# Tuning a minibinder against a TonB C-terminal domain protein

The target is a TonB C-terminal domain-containing protein from Myxococcia.

Target sequence: MGGGIPRASAAMAVALLALGTAGAAAAGSSGQLDAFVVRETIRKDLPRIHRCYESALRDEPELAGKVSVRFAVLRKGHVQAVQVIENTTGNPAVERCVARVVSAIQFPSRRTGKSLRFTFPFVFAPQD

Starting binder: DDKVEFYHLPPYEFTTPSGRKAFIFVLGYNVNSKNGKKLSKKAEREIKKEKRKMEKKIKKKTQ

Structure prediction before any mutation:
Amino acid sequence: MGGGIPRASAAMAVALLALGTAGAAAAGSSGQLDAFVVRETIRKDLPRIHRCYESALRDEPELAGKVSVRFAVLRKGHVQAVQVIENTTGNPAVERCVARVVSAIQFPSRRTGKSLRFTFPFVFAPQD
Amino acid sequence: DDKVEFYHLPPYEFTTPSGRKAFIFVLGYNVNSKNGKKLSKKAEREIKKEKRKMEKKIKKKTQ
Repeated sequence: MGGGIPRASAAMAVALLALGTAGAAAAGSSGQLDAFVVRETIRKDLPRIHRCYESALRDEPELAGKVSVRFAVLRKGHVQAVQVIENTTGNPAVERCVARVVSAIQFPSRRTGKSLRFTFPFVFAPQD
Repeated sequence: DDKVEFYHLPPYEFTTPSGRKAFIFVLGYNVNSKNGKKLSKKAEREIKKEKRKMEKKIKKKTQ
């Protein structure tokens, strides 16, 4: 009667998972990269930028400056056309590392729209 | 000025392996041909402002 109703328990769990996840997130909110989405995406990868800087600080403890990166975000969320447009740190290893991290960032996909172009200055400031 | 937005994240603070304080902050913006120069100039002003703010904070701490 109740014991071993895999149909009732499994059906409710499966229906909950299927209902609550894929359809609503993908279909309803695609297409925009507003400020919240952009900030969240970049924030997720800041630890990797941190490691670029921390690595360089081992050899140059006073390293400071800015690496400004220009890039395109495709509709599907991939980053392309990464260009370091300014590097005031004087450190080419930081430049290469930051560019690599930015190239690997994944933005949410959009249903429509042209590629988006951003410039992101990453400012590094070591102060005791 | 306009509806163009900066993508300003709070400073990412950390302690280096040598024990010193350091931080990363990020101020991004969309690039388009219409507003690119204006936004770049505003971004430089904001970066300078944040650097002064952090320098004051650090100086106060070490003195």

Nobody measured binding here: every structure and outcome is a computer prediction.

## Round 1: I24F

If I24F is introduced into the binder, binding is predicted to improve. On the binder's second strand, isoleucine rests against the target's I49, H50 and F124. Phenylalanine keeps those partners and reaches L46, so the larger ring probably fills this mostly hydrophobic patch better. The binder's F14 also gains contact with the target's E54 and L57. I24F joins the best design so far.

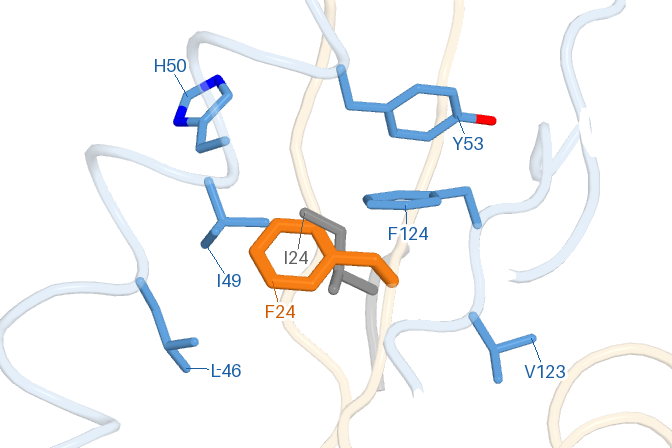
I24F beside the target's L46, I49, H50 and F124, with the old side chain gray, the new one orange and target residues blue. In every panel, a dashed line is a polar contact in that particular model; the description keeps to bonds found in a majority of the models.

## Round 2: E13D

For E13D, the verdict is a predicted loss. Both glutamate and the shorter aspartate hydrogen-bond from the first strand to the target's Q127, so the local contacts don't explain it. Farther away, the binder's I47 loses touch with the target's V123.

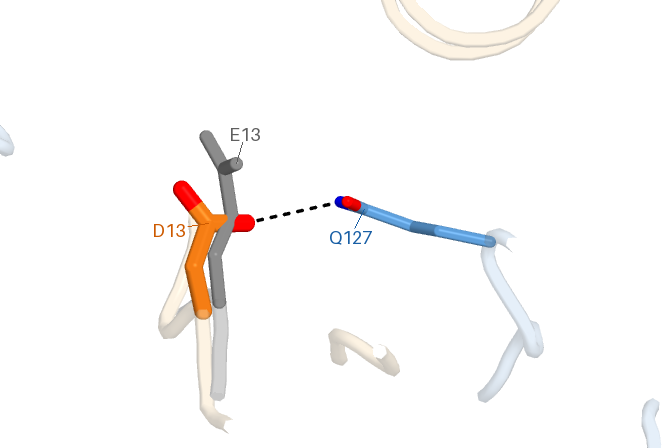
E13D near the target's Q127.

## Round 3: F23L

The F23L mutant is predicted to be strongly affinity-reducing. This second-strand residue pairs its backbone with the target's A125, while its ring lies against A125 and Q127. Leucine preserves the backbone bond and the Q127 contact but no longer covers A125. A broad, flat side chain may seal this stretch better.

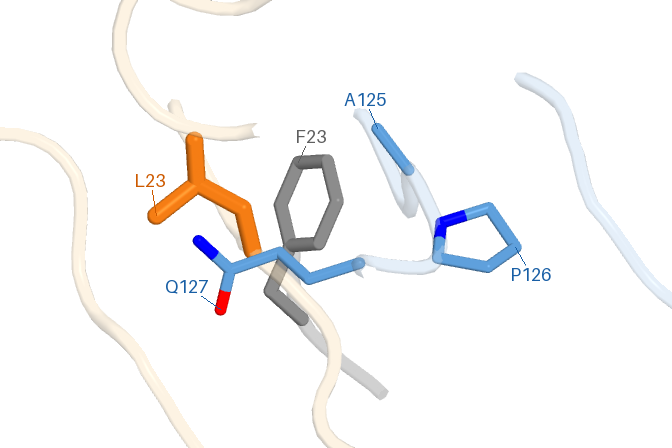
F23L beside the target's A125, P126 and Q127.

## Round 4: F23S

With F23S, binding is expected to weaken. Serine also keeps the backbone pairing and gives up the packing against the target's A125, but it adds a hydrogen bond to Q127. That may be why it suffers less than leucine. Phenylalanine stays.

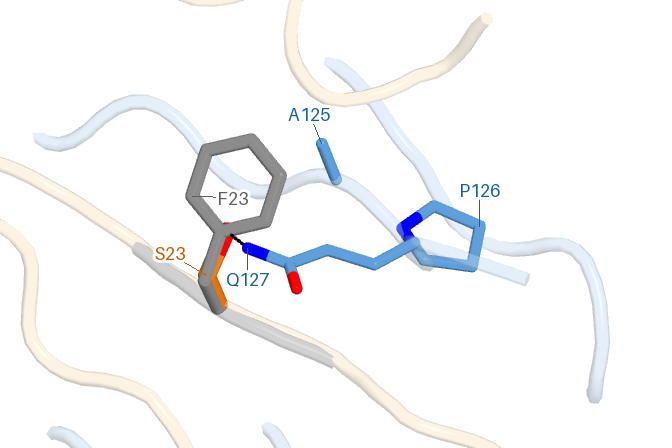
F23S with the target's A125, P126 and Q127.

## Round 5: E13R

E13R gets a neutral verdict in the prediction. Arginine reverses the charge and only grazes the target's Q127, giving up glutamate's hydrogen bond. Since aspartate kept that bond and fared worse, it seems to count for little. The best design so far retains E13.

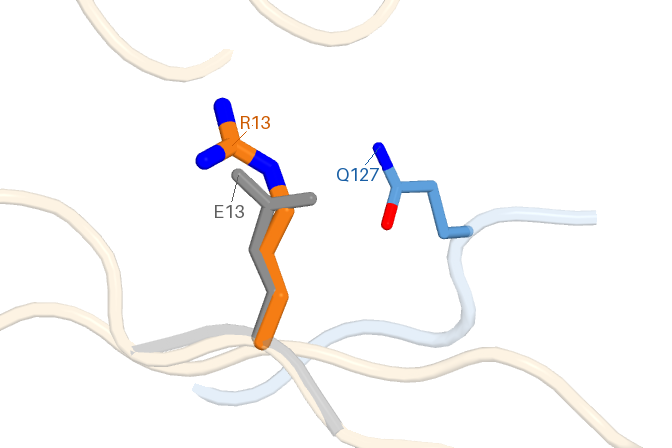
E13R near the target's Q127.

## Round 6: Y12F

Y12F is classed as sharply reducing predicted affinity. On the first strand, tyrosine sits against the target's L46, P47 and H50 and hydrogen-bonds to H50. Without the hydroxyl, the ring still meets L46 and H50, but the bond and the P47 contact disappear. The hydroxyl likely helps fix the ring against this helix.

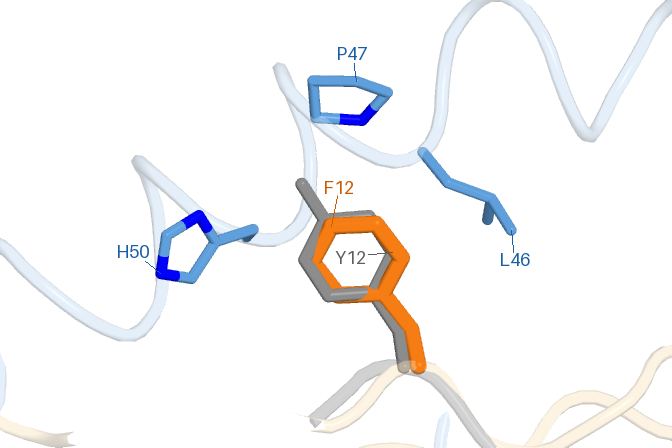
Y12F against the target's L46, P47 and H50.

## Round 7: F14T

If F14T goes in, predicted binding weakens greatly. The first-strand phenylalanine spans the target's H50, Y53, E54 and L57, about two turns of helix. The threonine variant cannot be placed reliably, so its contacts are unknown. A small, polar side chain presumably cannot cover that surface.

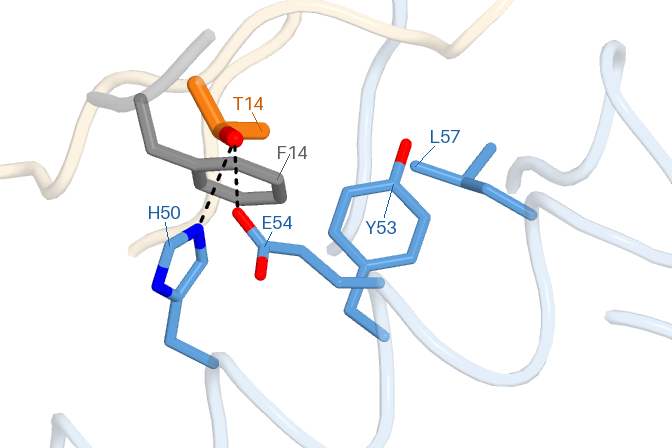
F14T with the target's H50, Y53, E54 and L57.

## Round 8: F14L

The verdict on F14L is a large predicted loss. Leucine restores hydrophobic character, yet again no trustworthy complex emerges. Being greasy is apparently not enough: the surface around the target's H50 and Y53 seems to need the size or flatness of a ring.

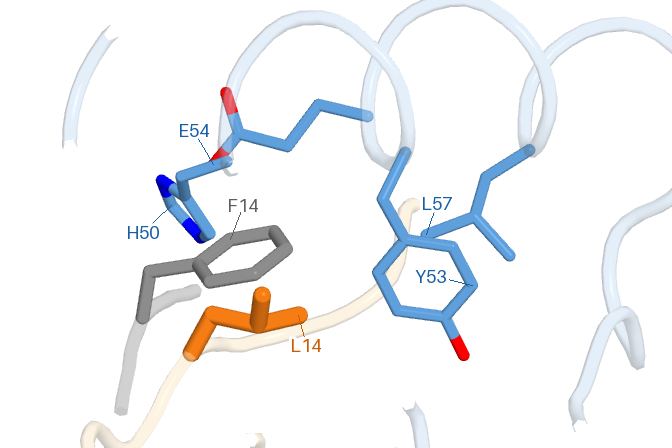
F14L with the target's H50, Y53, E54 and L57.

## Round 9: F14E + F25W

The double mutant F14E + F25W is computed to be strongly affinity-reducing, and the binder shifts on the target. Glutamate touches and hydrogen-bonds to the target's H50 but abandons Y53, E54 and L57. On the second strand, phenylalanine 25 pairs its backbone with the target's V123, whereas tryptophan pairs with P121 and leans on both. Losing the F14 ring fits the previous two rounds, but F25W is not tested alone, so its share is unknown.

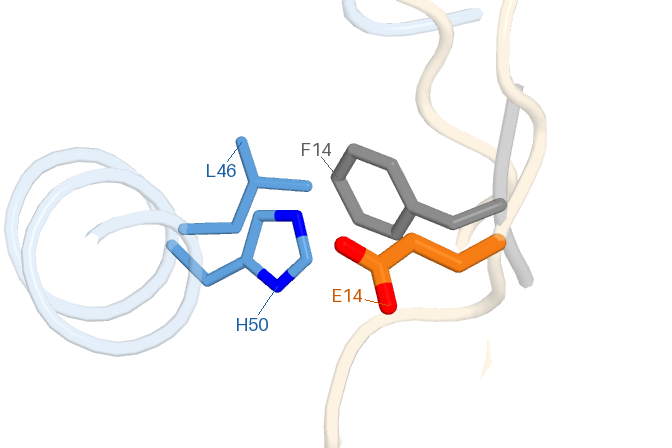
F14E near the target's L46 and H50, with the old binder laid onto the new pose.

## Round 10: L9Y

Introducing L9Y is predicted to weaken binding. This loop leucine nestles against the target's R39, I42 and R43. Tyrosine keeps them, extends to L46 and F120, and hydrogen-bonds to the backbone of R39. Meanwhile, the binder's Y12 loses the target's L46. The extra contacts don't pay off, perhaps because fitting the hydroxyl into this spot displaces neighbors.

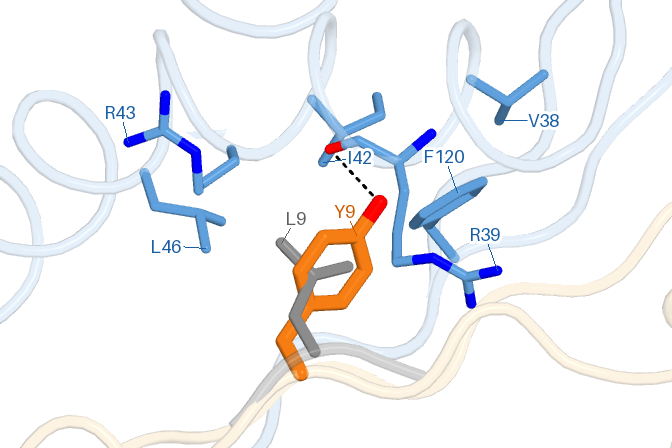
L9Y among the target's R39, I42, R43, L46 and F120.

## Round 11: Y29E + V31T

Y29E + V31T comes out as a predicted loss. At the end of the second strand, tyrosine covers the target's T119 and P121, and valine in the following loop meets R117, F118 and T119. The more polar replacements keep their backbone bonds, to T119 and R117 respectively, but shed that packing. Backbone pairing alone seems insufficient, though neither mutation can be singled out.

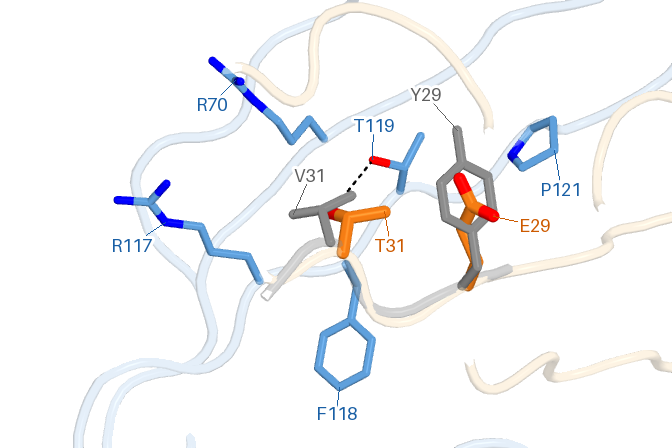
Y29E + V31T along the target's R117, F118, T119 and P121.

## Round 12: A22V

The prediction classes A22V as strongly affinity-reducing. The second-strand alanine touches the target's Y53, and valine adds F124 and P126. However, the binder's Y12 loses its packing with the target's L46 and H50, and F14 loses E54. The branched side chain may act as a wedge, lifting more valuable residues off the helix.

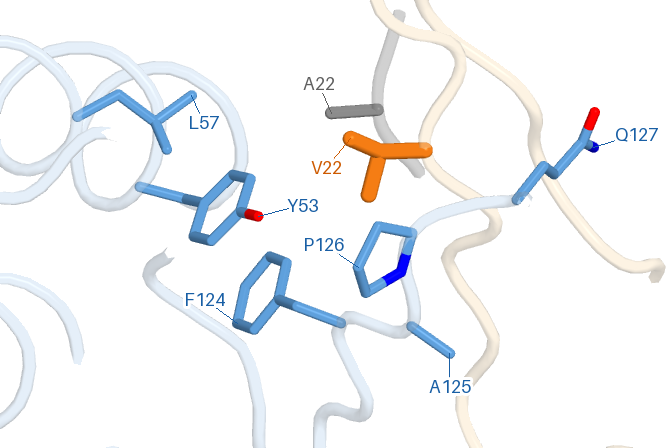
A22V beside the target's Y53, F124 and P126.

## Round 13: K21N

If K21N is made, binding is expected to stay about the same. Asparagine keeps the second strand's backbone pairing with the target's Q127 and drops lysine's contacts with D128. Those contacts, at the very tip of the target chain, appear dispensable. K21N is not carried forward.

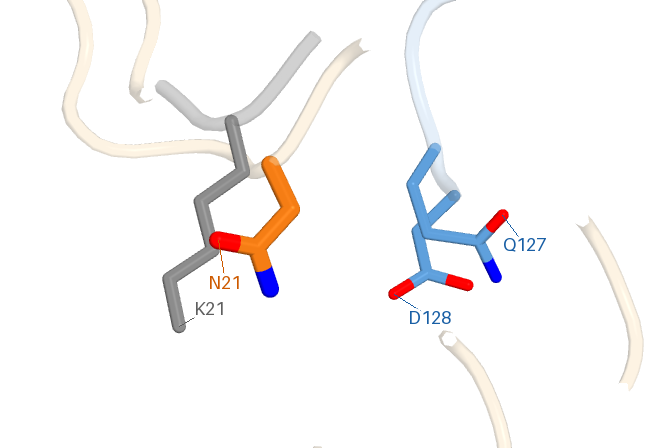
K21N near the target's Q127 and D128.

## Round 14: Y7K

For Y7K, the computed verdict is a large loss. This loop tyrosine sits between the target's helical A35 and V38 and its strand residues F118 and F120. With lysine, the binder's position becomes too uncertain to read contacts from. A flexible, charged chain is probably a poor substitute for a ring in so hydrophobic a pocket.

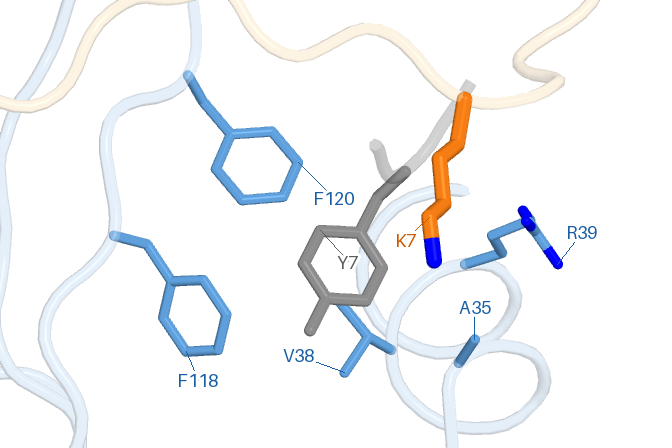
Y7K near the target's A35, V38, F118 and F120, with the variant laid onto the earlier design's pose.

## Round 15: T15S

The T15S mutant is predicted to be affinity-neutral. Threonine and serine alike merely brush the target's E54 from the first strand, so removing a methyl group changes little at the interface. T15 stays.

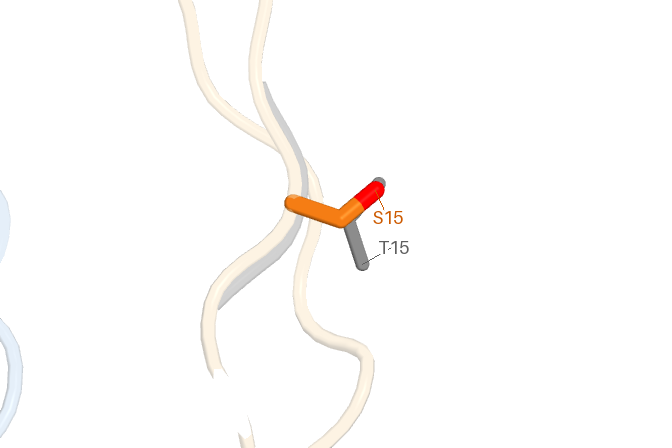
T15S, with no target residue close enough to be drawn.

## Round 16: L9F

With L9F in the binder, predicted binding improves greatly. Like leucine, the ring meets the target's R39 and I42, but here it trades R43 for F120, bridging helix and strand. The binder's V26 and M54 also gain contact with the target's L46 and V123, respectively. Tyrosine reached F120 too and fared worse, which suggests that this site welcomes a ring but not its hydroxyl. L9F joins I24F in the best design so far.

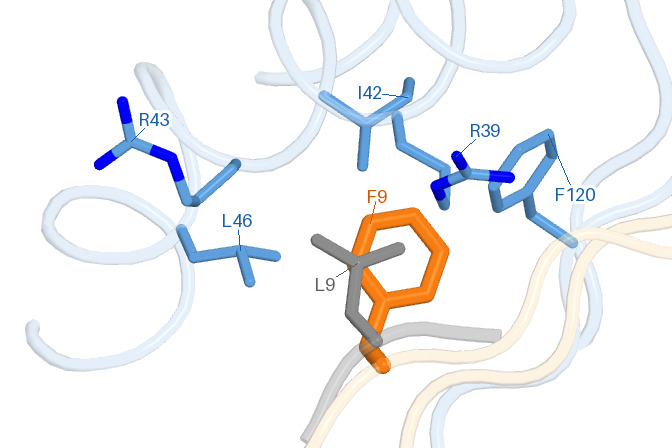
L9F among the target's R39, I42, R43, L46 and F120.

## Round 17: F24L

F24L earns a verdict of large predicted loss. Leucine retains the target's L46, I49, H50 and F124 and even adds F122, so its own contacts don't explain the drop. The binder's F14, A22 and F23 lose the target's L57, Y53 and A125, respectively. With isoleucine also trailing phenylalanine, the ring's shape may be what seats the surrounding residues.

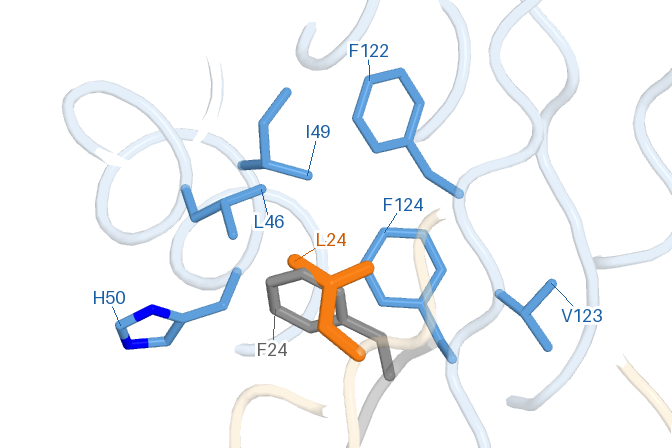
F24L among the target's L46, I49, H50, F122 and F124.

## Round 18: N30P + N32D

N30P + N32D is predicted to be affinity-enhancing. At the end of the second strand, asparagine 30 lies against the target's F118, while proline only skims R117 and F118. In the next loop, asparagine 32 hardly reaches the target, but aspartate forms a salt bridge with its R117. The charge pair may help, and proline may stiffen the backbone, but their contributions cannot be separated. Both are kept.

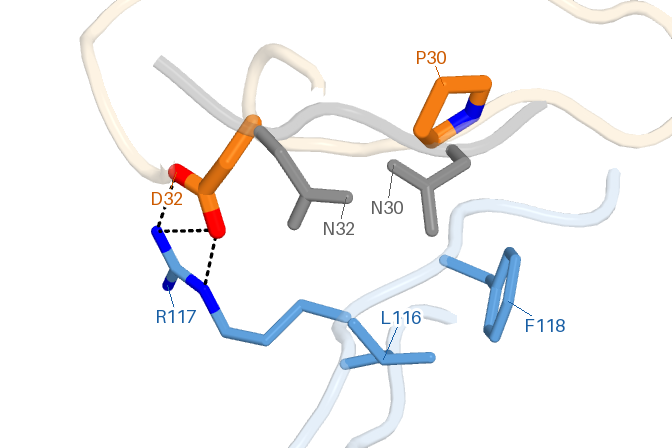
N30P + N32D near the target's L116, R117 and F118.

## The best design

The best design overall carries L9F + I24F + N30P + N32D. It is predicted to bind far better than the starting binder, with a confidently modelled interface.

Final sequence: DDKVEFYHFPPYEFTTPSGRKAFFFVLGYPVDSKNGKKLSKKAEREIKKEKRKMEKKIKKKTQ

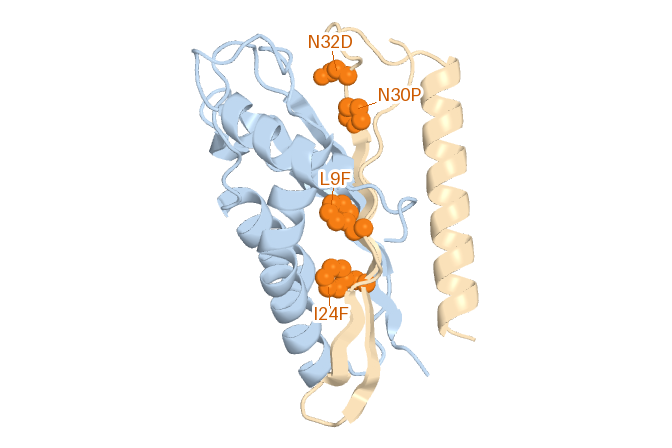
The final complex, with the target pale blue, the binder pale orange and side chains that differ from the start as orange spheres.

## What this target wants

The predictions favor a binder strand that pairs with the target's edge from R117 to Q127, through the backbones of binder residues 21, 23, 25, 27, 29 and 31. Side-chain cover along that edge also appears useful, from F23 and from the Y29 and V31 pair.

They also favor aromatic rings along the target's helical face. The binder's Y7 and F9 bridge from helix to strand around the target's V38, I42 and F120. F24 fills the patch by the target's I49 and F124, Y12 bonds to its H50, and F14 spans H50 to L57. Hydroxyls are site-specific: preferred at binder position 12, disfavored at 9. An aspartate at 32 facing the target's R117 is favored, at least together with proline at 30.

The changes to avoid, by these predictions, are swapping those rings for aliphatic or polar side chains, enlarging the binder's A22 to valine, and shortening its E13 to aspartate. Binder positions 15 and 21 tolerate the polar swaps tried, and 13 accepts arginine. Added contacts are a poor guide, especially when neighboring rings lose theirs in exchange.